Designing a nanobody against a FeoA-like protein

The target is a ferrous iron transporter FeoA-like domain-containing protein from Bacillota, possibly a single domain of it. Its site spans strands, loops and helices, and combines nonpolar side chains with several positive charges.

Target sequence: MKLTDTNSGTQYLVEEIQLELATKRRLESLGMTEGSKIYVMRKKRNGAVIIKIRGTRFALGREIVSGIQVRERTEKRDLT

Starting nanobody: EVQLVESGGGVVQPGRSLRLSCAASGFTFSSYFMHWVRQAPGKGLEWIGNIFTGGDTEYNPSLKSLVTISRDDSTNTLYLQMNSLRAEDTAIYYCARSLIMSIENPLSALDSWGKGTLVTVSS

All structures and binding effects described here are computed, and none has been measured. Residues are numbered sequentially along each chain, without an antibody numbering scheme.

At the start, the binder's CDR3 loop forms backbone hydrogen bonds with target R57, A59 and G61, while CDR1 and CDR2 supply aromatic contacts. Each step makes replacements in the parent sequence, the best design so far, and is judged against it. Replacements always refer to the binder.

Step 1. I100R+I103V is expected to hurt severely. In the parent, binder I100 rests against target R26, L27 and L60, and binder I103 against target I50 and R57. The variant cannot be placed reliably. Arginine would bring positive charge beside leucines and another arginine, and valine would shorten a nonpolar contact, so either could be responsible.

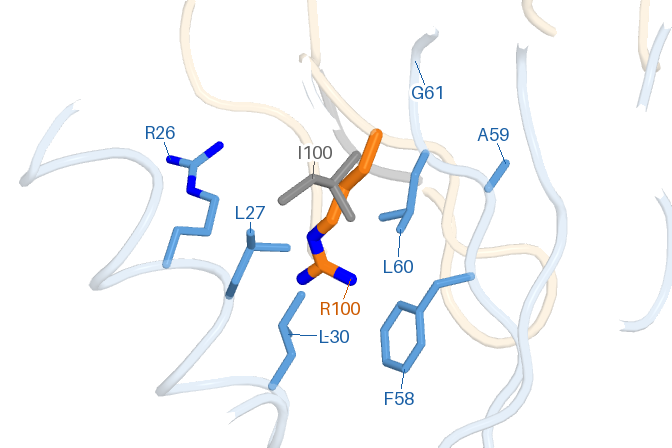
I100R, laid onto the earlier design's pose near target R26, L27 and L60, with the old side chain gray, the new one orange and target residues blue. In every panel, a dashed line is a polar contact in that particular model; a bond that most other predictions lack is treated as absent in the text.

Step 2. M101E+E104D is expected to make little difference, and the parent stays. Binder E101 keeps methionine's backbone bond and packing with target A59. Binder D104, though shorter than glutamate, retains the salt bridge and other contacts with target R57. Contacts shift elsewhere, but both replacements appear to preserve what their positions supply.

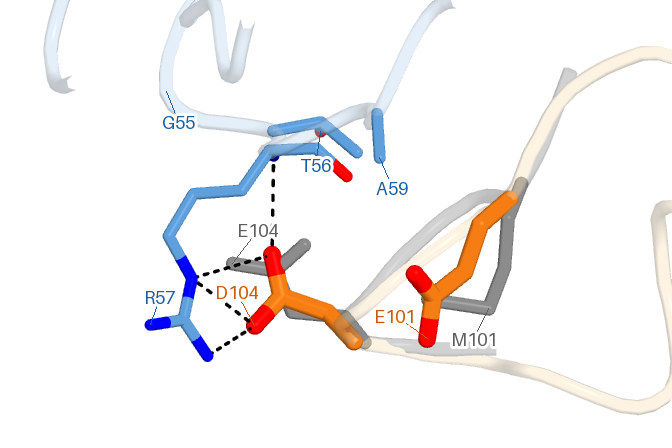
M101E and E104D beside target T56, R57 and A59.

Step 3. S31N should neither help nor hurt predicted binding, and is not kept. Serine only grazes target E63, whereas asparagine reaches it with a hydrogen bond. Binder F33 meanwhile loses contact with target A48. A new surface hydrogen bond may gain little because it replaces bonds to water.

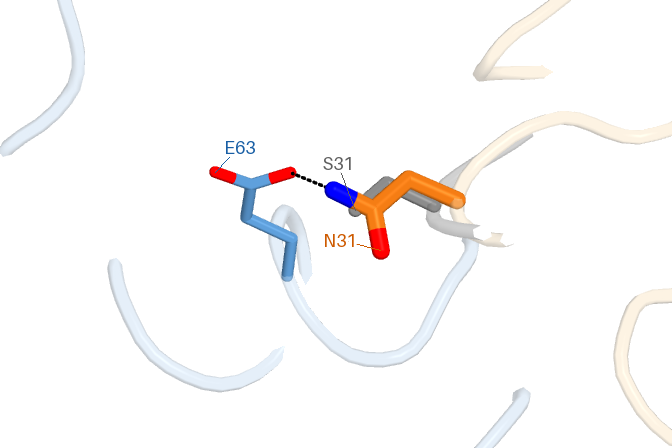
S31N next to target E63.

Step 4. The pair S31P+I100T is expected to hurt. Proline lies against target E63, which serine scarcely reached. Threonine keeps isoleucine's contact with target L60 and adds L30, but gives up R26 and L27. A smaller, more polar side chain plausibly suits this leucine patch less well, although proline may also constrain CDR1 unfavorably.

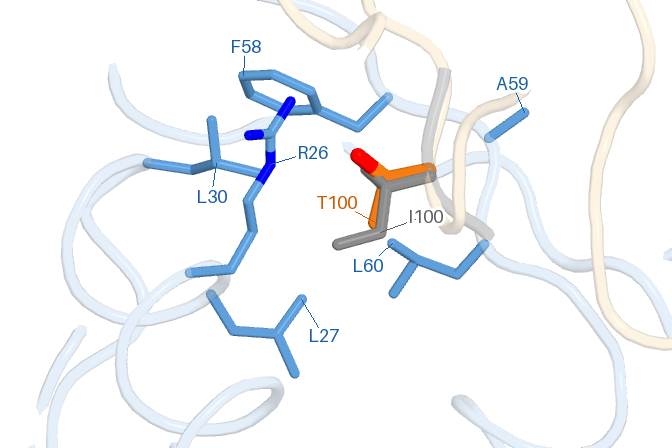
I100T among target R26, L27, L30 and L60.

Step 5. With T53S+I103M, predicted binding is about unchanged, so the parent stands. Binder S53 hydrogen-bonds through its backbone to target N46, which threonine only brushed. Binder M103 preserves the contacts with target R57 but loses those with I50. A gain in one loop may offset a loss in the other.

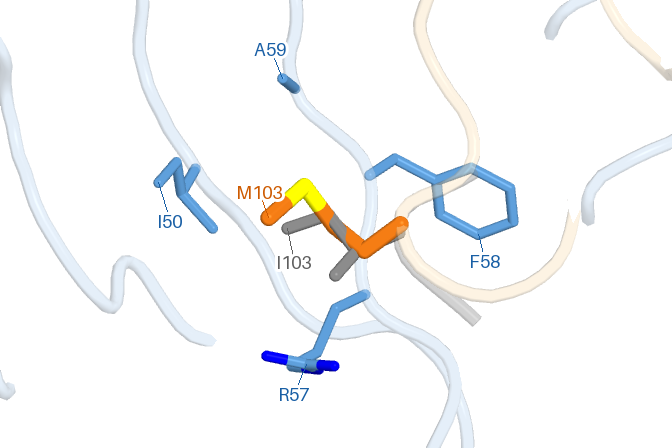
I103M near target I50 and R57.

Step 6. F33K+D111F is expected to hurt greatly. Binder F33 normally covers target A48, A59, L60 and G61, and binder D111 pairs with target R26. No dependable bound structure emerges for the variant. Placing a charge on a nonpolar surface and removing a salt bridge are both plausible costs.

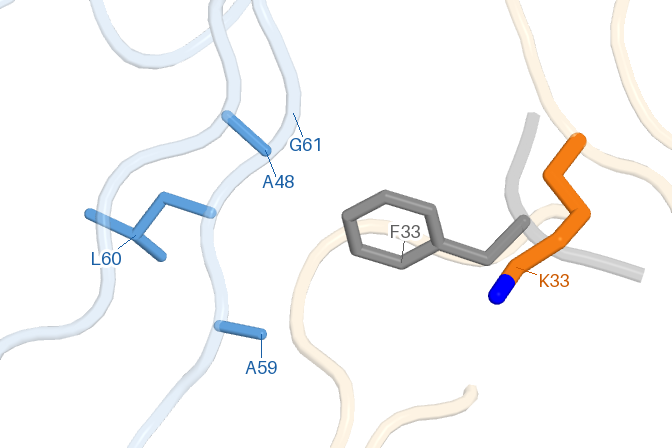
F33K with target A48, A59, L60 and G61.

Step 7. Little net effect is expected from S31Y+T53Q, which is not carried forward. Both positions previously made only glancing contact. Tyrosine now leans on target E63, and glutamine forms hydrogen bonds with target N46, R62 and E63. Losses elsewhere, including the backbone bond from binder L99 to target G61, may cancel these gains.

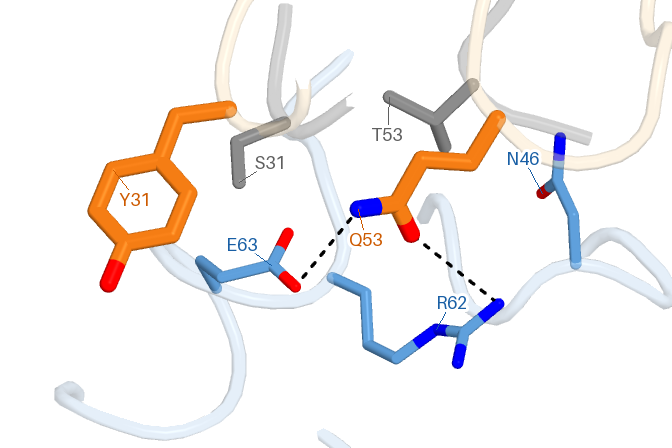
S31Y and T53Q beside target N46, R62 and E63.

Step 8. Together, E104I+D111I are expected to hurt badly. The parent's two acidic side chains form salt bridges with target R57 and R26, respectively, which isoleucine cannot do. The variant's placement is uncertain, but losing two negative charges opposite a positive site is a likely explanation.

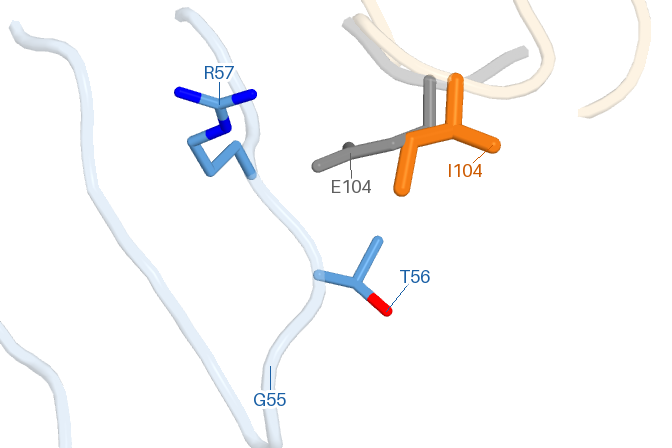
E104I near target G55, T56 and R57.

Step 9. F33D+E58Q is expected to hurt. Binder E58 has no persistent target partner in this parent, while binder F33 covers the patch around target A59 and L60. Loss of the ring is a reasonable suspect, as in step 6, but neither step isolates it or yields a trustworthy bound structure.

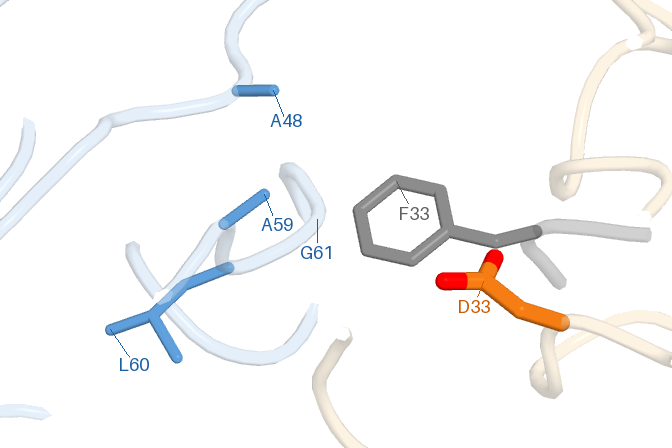
F33D with target A48, A59, L60 and G61.

Step 10. F52W+T53S is expected to help greatly and becomes the parent sequence. Phenylalanine touched target K44 and A59. Tryptophan spreads across target K44, N46, A48, G61 and R62 and hydrogen-bonds to the backbone of R45. Binder S53 turns a marginal contact with target N46 into hydrogen bonding. The broad indole ring, with its NH donor, and a smaller neighbor probably fit this target loop together, although their shares cannot be separated.

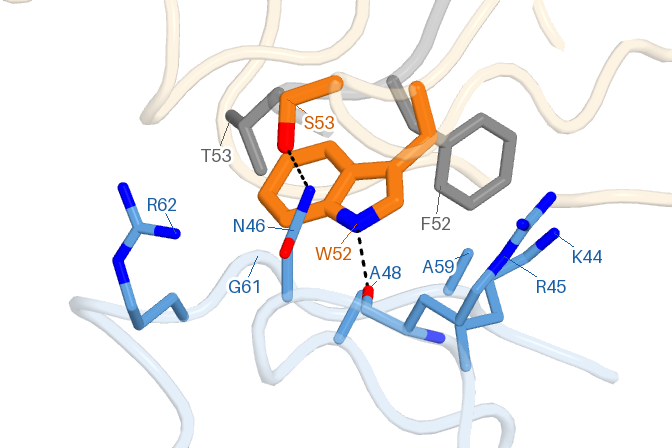
F52W and T53S among target K44, R45, N46, A48, G61 and R62.

Step 11. The combination S31I+G54D is expected to hurt. Binder S31 hydrogen-bonds to target E63 in the new parent, and isoleucine retains only packing. Binder D54 gains a salt bridge with target K44 but loses glycine's backbone bond to target R45. Binder W52 also loses target R45, N46 and A48, suggesting that the added charge pair does not repay a disturbed loop fit.

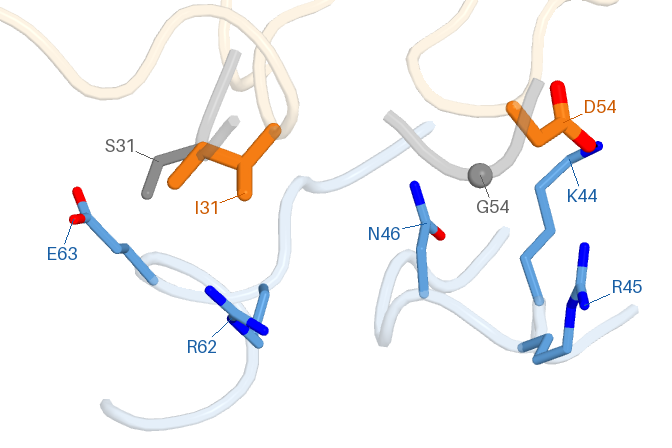
S31I and G54D near target K44, R45 and E63.

Step 12. D56N+I103V is expected to hurt substantially. Binder D56 forms salt bridges with target K44 and R45, whereas neutral asparagine finds no lasting partner. Valine keeps the backbone bond to target R57 but no longer reaches target I50. The lost charge, the lost packing or both could matter.

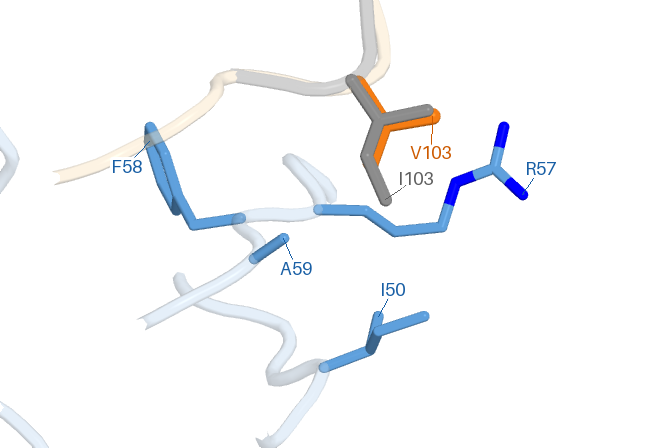
I103V beside target I50 and R57.

Step 13. S53T+M101Q is expected to hurt by a wide margin. Binder Q101 keeps the backbone bond to target A59, but restoring threonine at binder position 53 removes the hydrogen bonds to target N46. Binder W52 also loses its hold on target R45 and N46. Threonine's extra methyl group may interfere with the fit around tryptophan, though a cost from glutamine cannot be excluded.

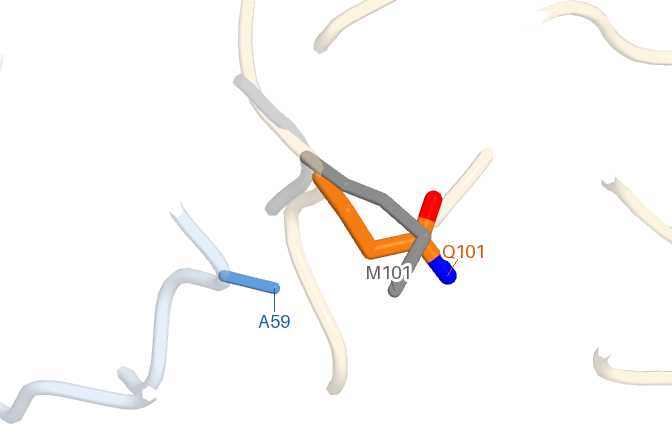
M101Q next to target A59.

Step 14. On its own, A109G is expected to help, and it joins the parent sequence. Alanine and glycine both merely skim target R26. Elsewhere, binder F33 regains target A48, and binder S53 loses its backbone bond to target N46. These contacts do not explain the improvement, though glycine might let CDR3 settle more easily.

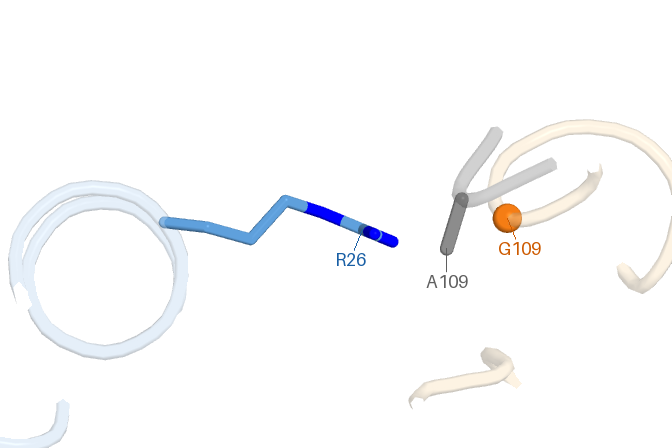
A109G next to target R26.

Step 15. The single replacement D56T is expected to hurt severely. The salt bridge to target K44 disappears, and threonine makes no stable contact in its place. Binder W52 again loses target R45 and N46. Here the cost belongs to one position, suggesting that aspartate both complements the target's charge and helps position CDR2, consistent with step 12.

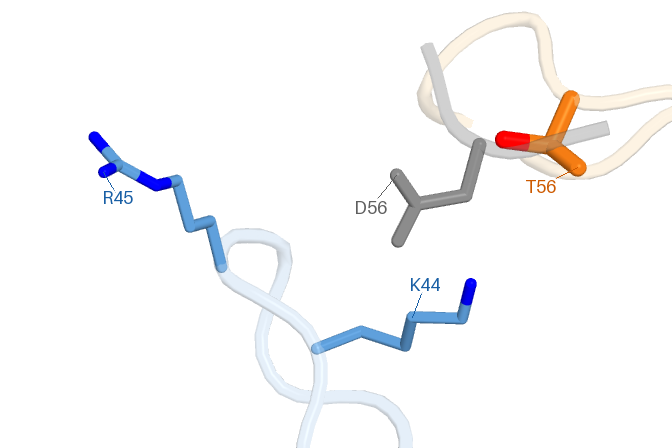
D56T beside target K44 and R45.

Step 16. F33W is expected to hurt. Tryptophan retains phenylalanine's partners and adds target K44. However, binder W52 loses target R62, and binder E58 loses the salt bridge it makes to target R42 in this parent. The larger ring may displace its neighbors, so a replacement must be judged beyond its own contacts.

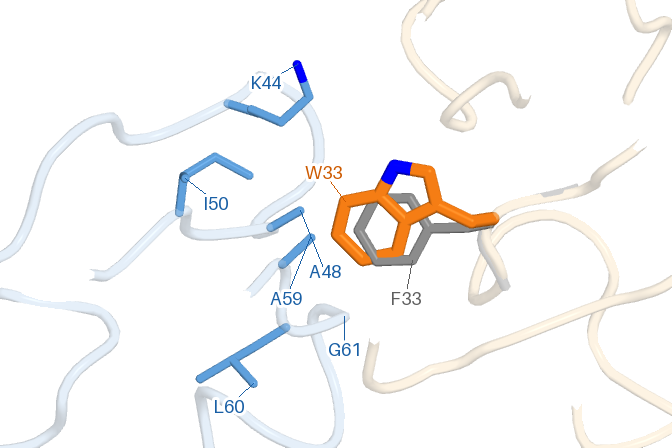
F33W among target K44, A48, A59, L60 and G61.

Step 17. L99D+M101Y is expected to help and is carried forward. Binder D99 keeps leucine's backbone bond to target G61 and contact with I64, and adds a salt bridge to target R26. Binder Y101 meets target A59 much as methionine did, while binder E58 gains a salt bridge to target K44. Better charge matching is a plausible cause, but tyrosine may contribute too.

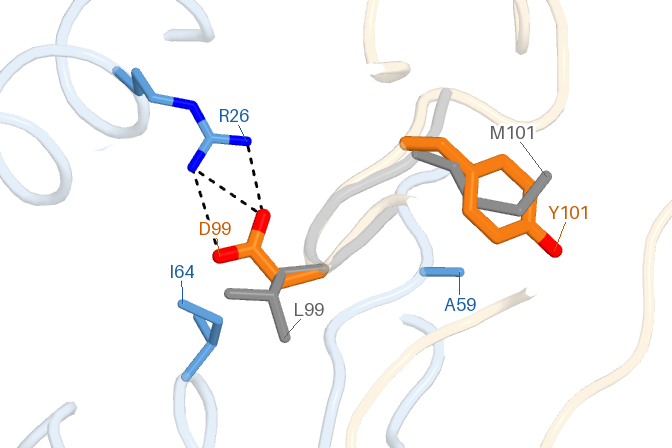
L99D and M101Y near target R26, A59 and I64.

The best design is that of step 17, carrying F52W+T53S+L99D+M101Y+A109G. It is predicted to bind far better than the starting nanobody, and its interface is modelled with confidence.

Final sequence: EVQLVESGGGVVQPGRSLRLSCAASGFTFSSYFMHWVRQAPGKGLEWIGNIWSGGDTEYNPSLKSLVTISRDDSTNTLYLQMNSLRAEDTAIYYCARSDIYSIENPLSGLDSWGKGTLVTVSS

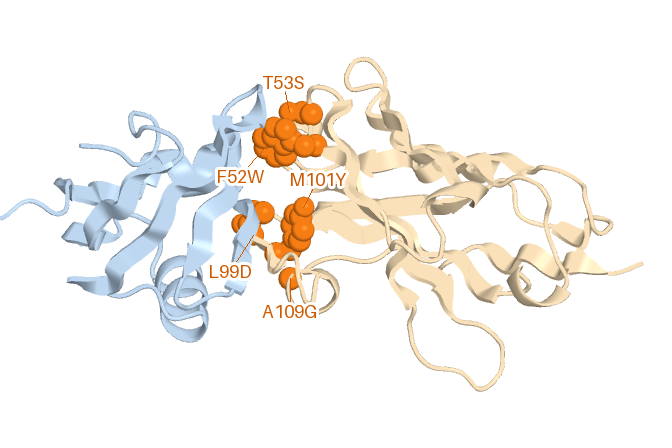
The final complex, with the target pale blue, the binder pale orange and side chains that differ from the start shown as orange spheres.

Against this target, the predictions favor backbone pairing and nonpolar packing surrounded by acidic side chains. In CDR3, binder positions 99, 101 and 103 pair with the backbone of target G61, A59 and R57. Position 101 keeps its bond with varied side chains. Isoleucine remains the preferred choice at binder 100, against target L27, L60 and I64, and at binder 103, against target I50, although alternatives were tested only in pairs. Glycine is favored over alanine at binder 109.

In the other loops, the predictions favor phenylalanine at binder 33 and tryptophan at 52, followed by small S53 and G54 against target R45 and N46. For charge, they favor binder D56 opposite target K44, the best-supported pairing, along with binder E58, D99 and E104 opposite target R42, R26 and R57, respectively. They argue against removing the acid at binder 56 or enlarging the ring at 33. Less directly, they disfavor charge at 33, polar or positive residues at 100, and stripping the acids from 104 and 111 together. Added contacts tend not to improve predicted binding when binder W52 loses its fit against the target.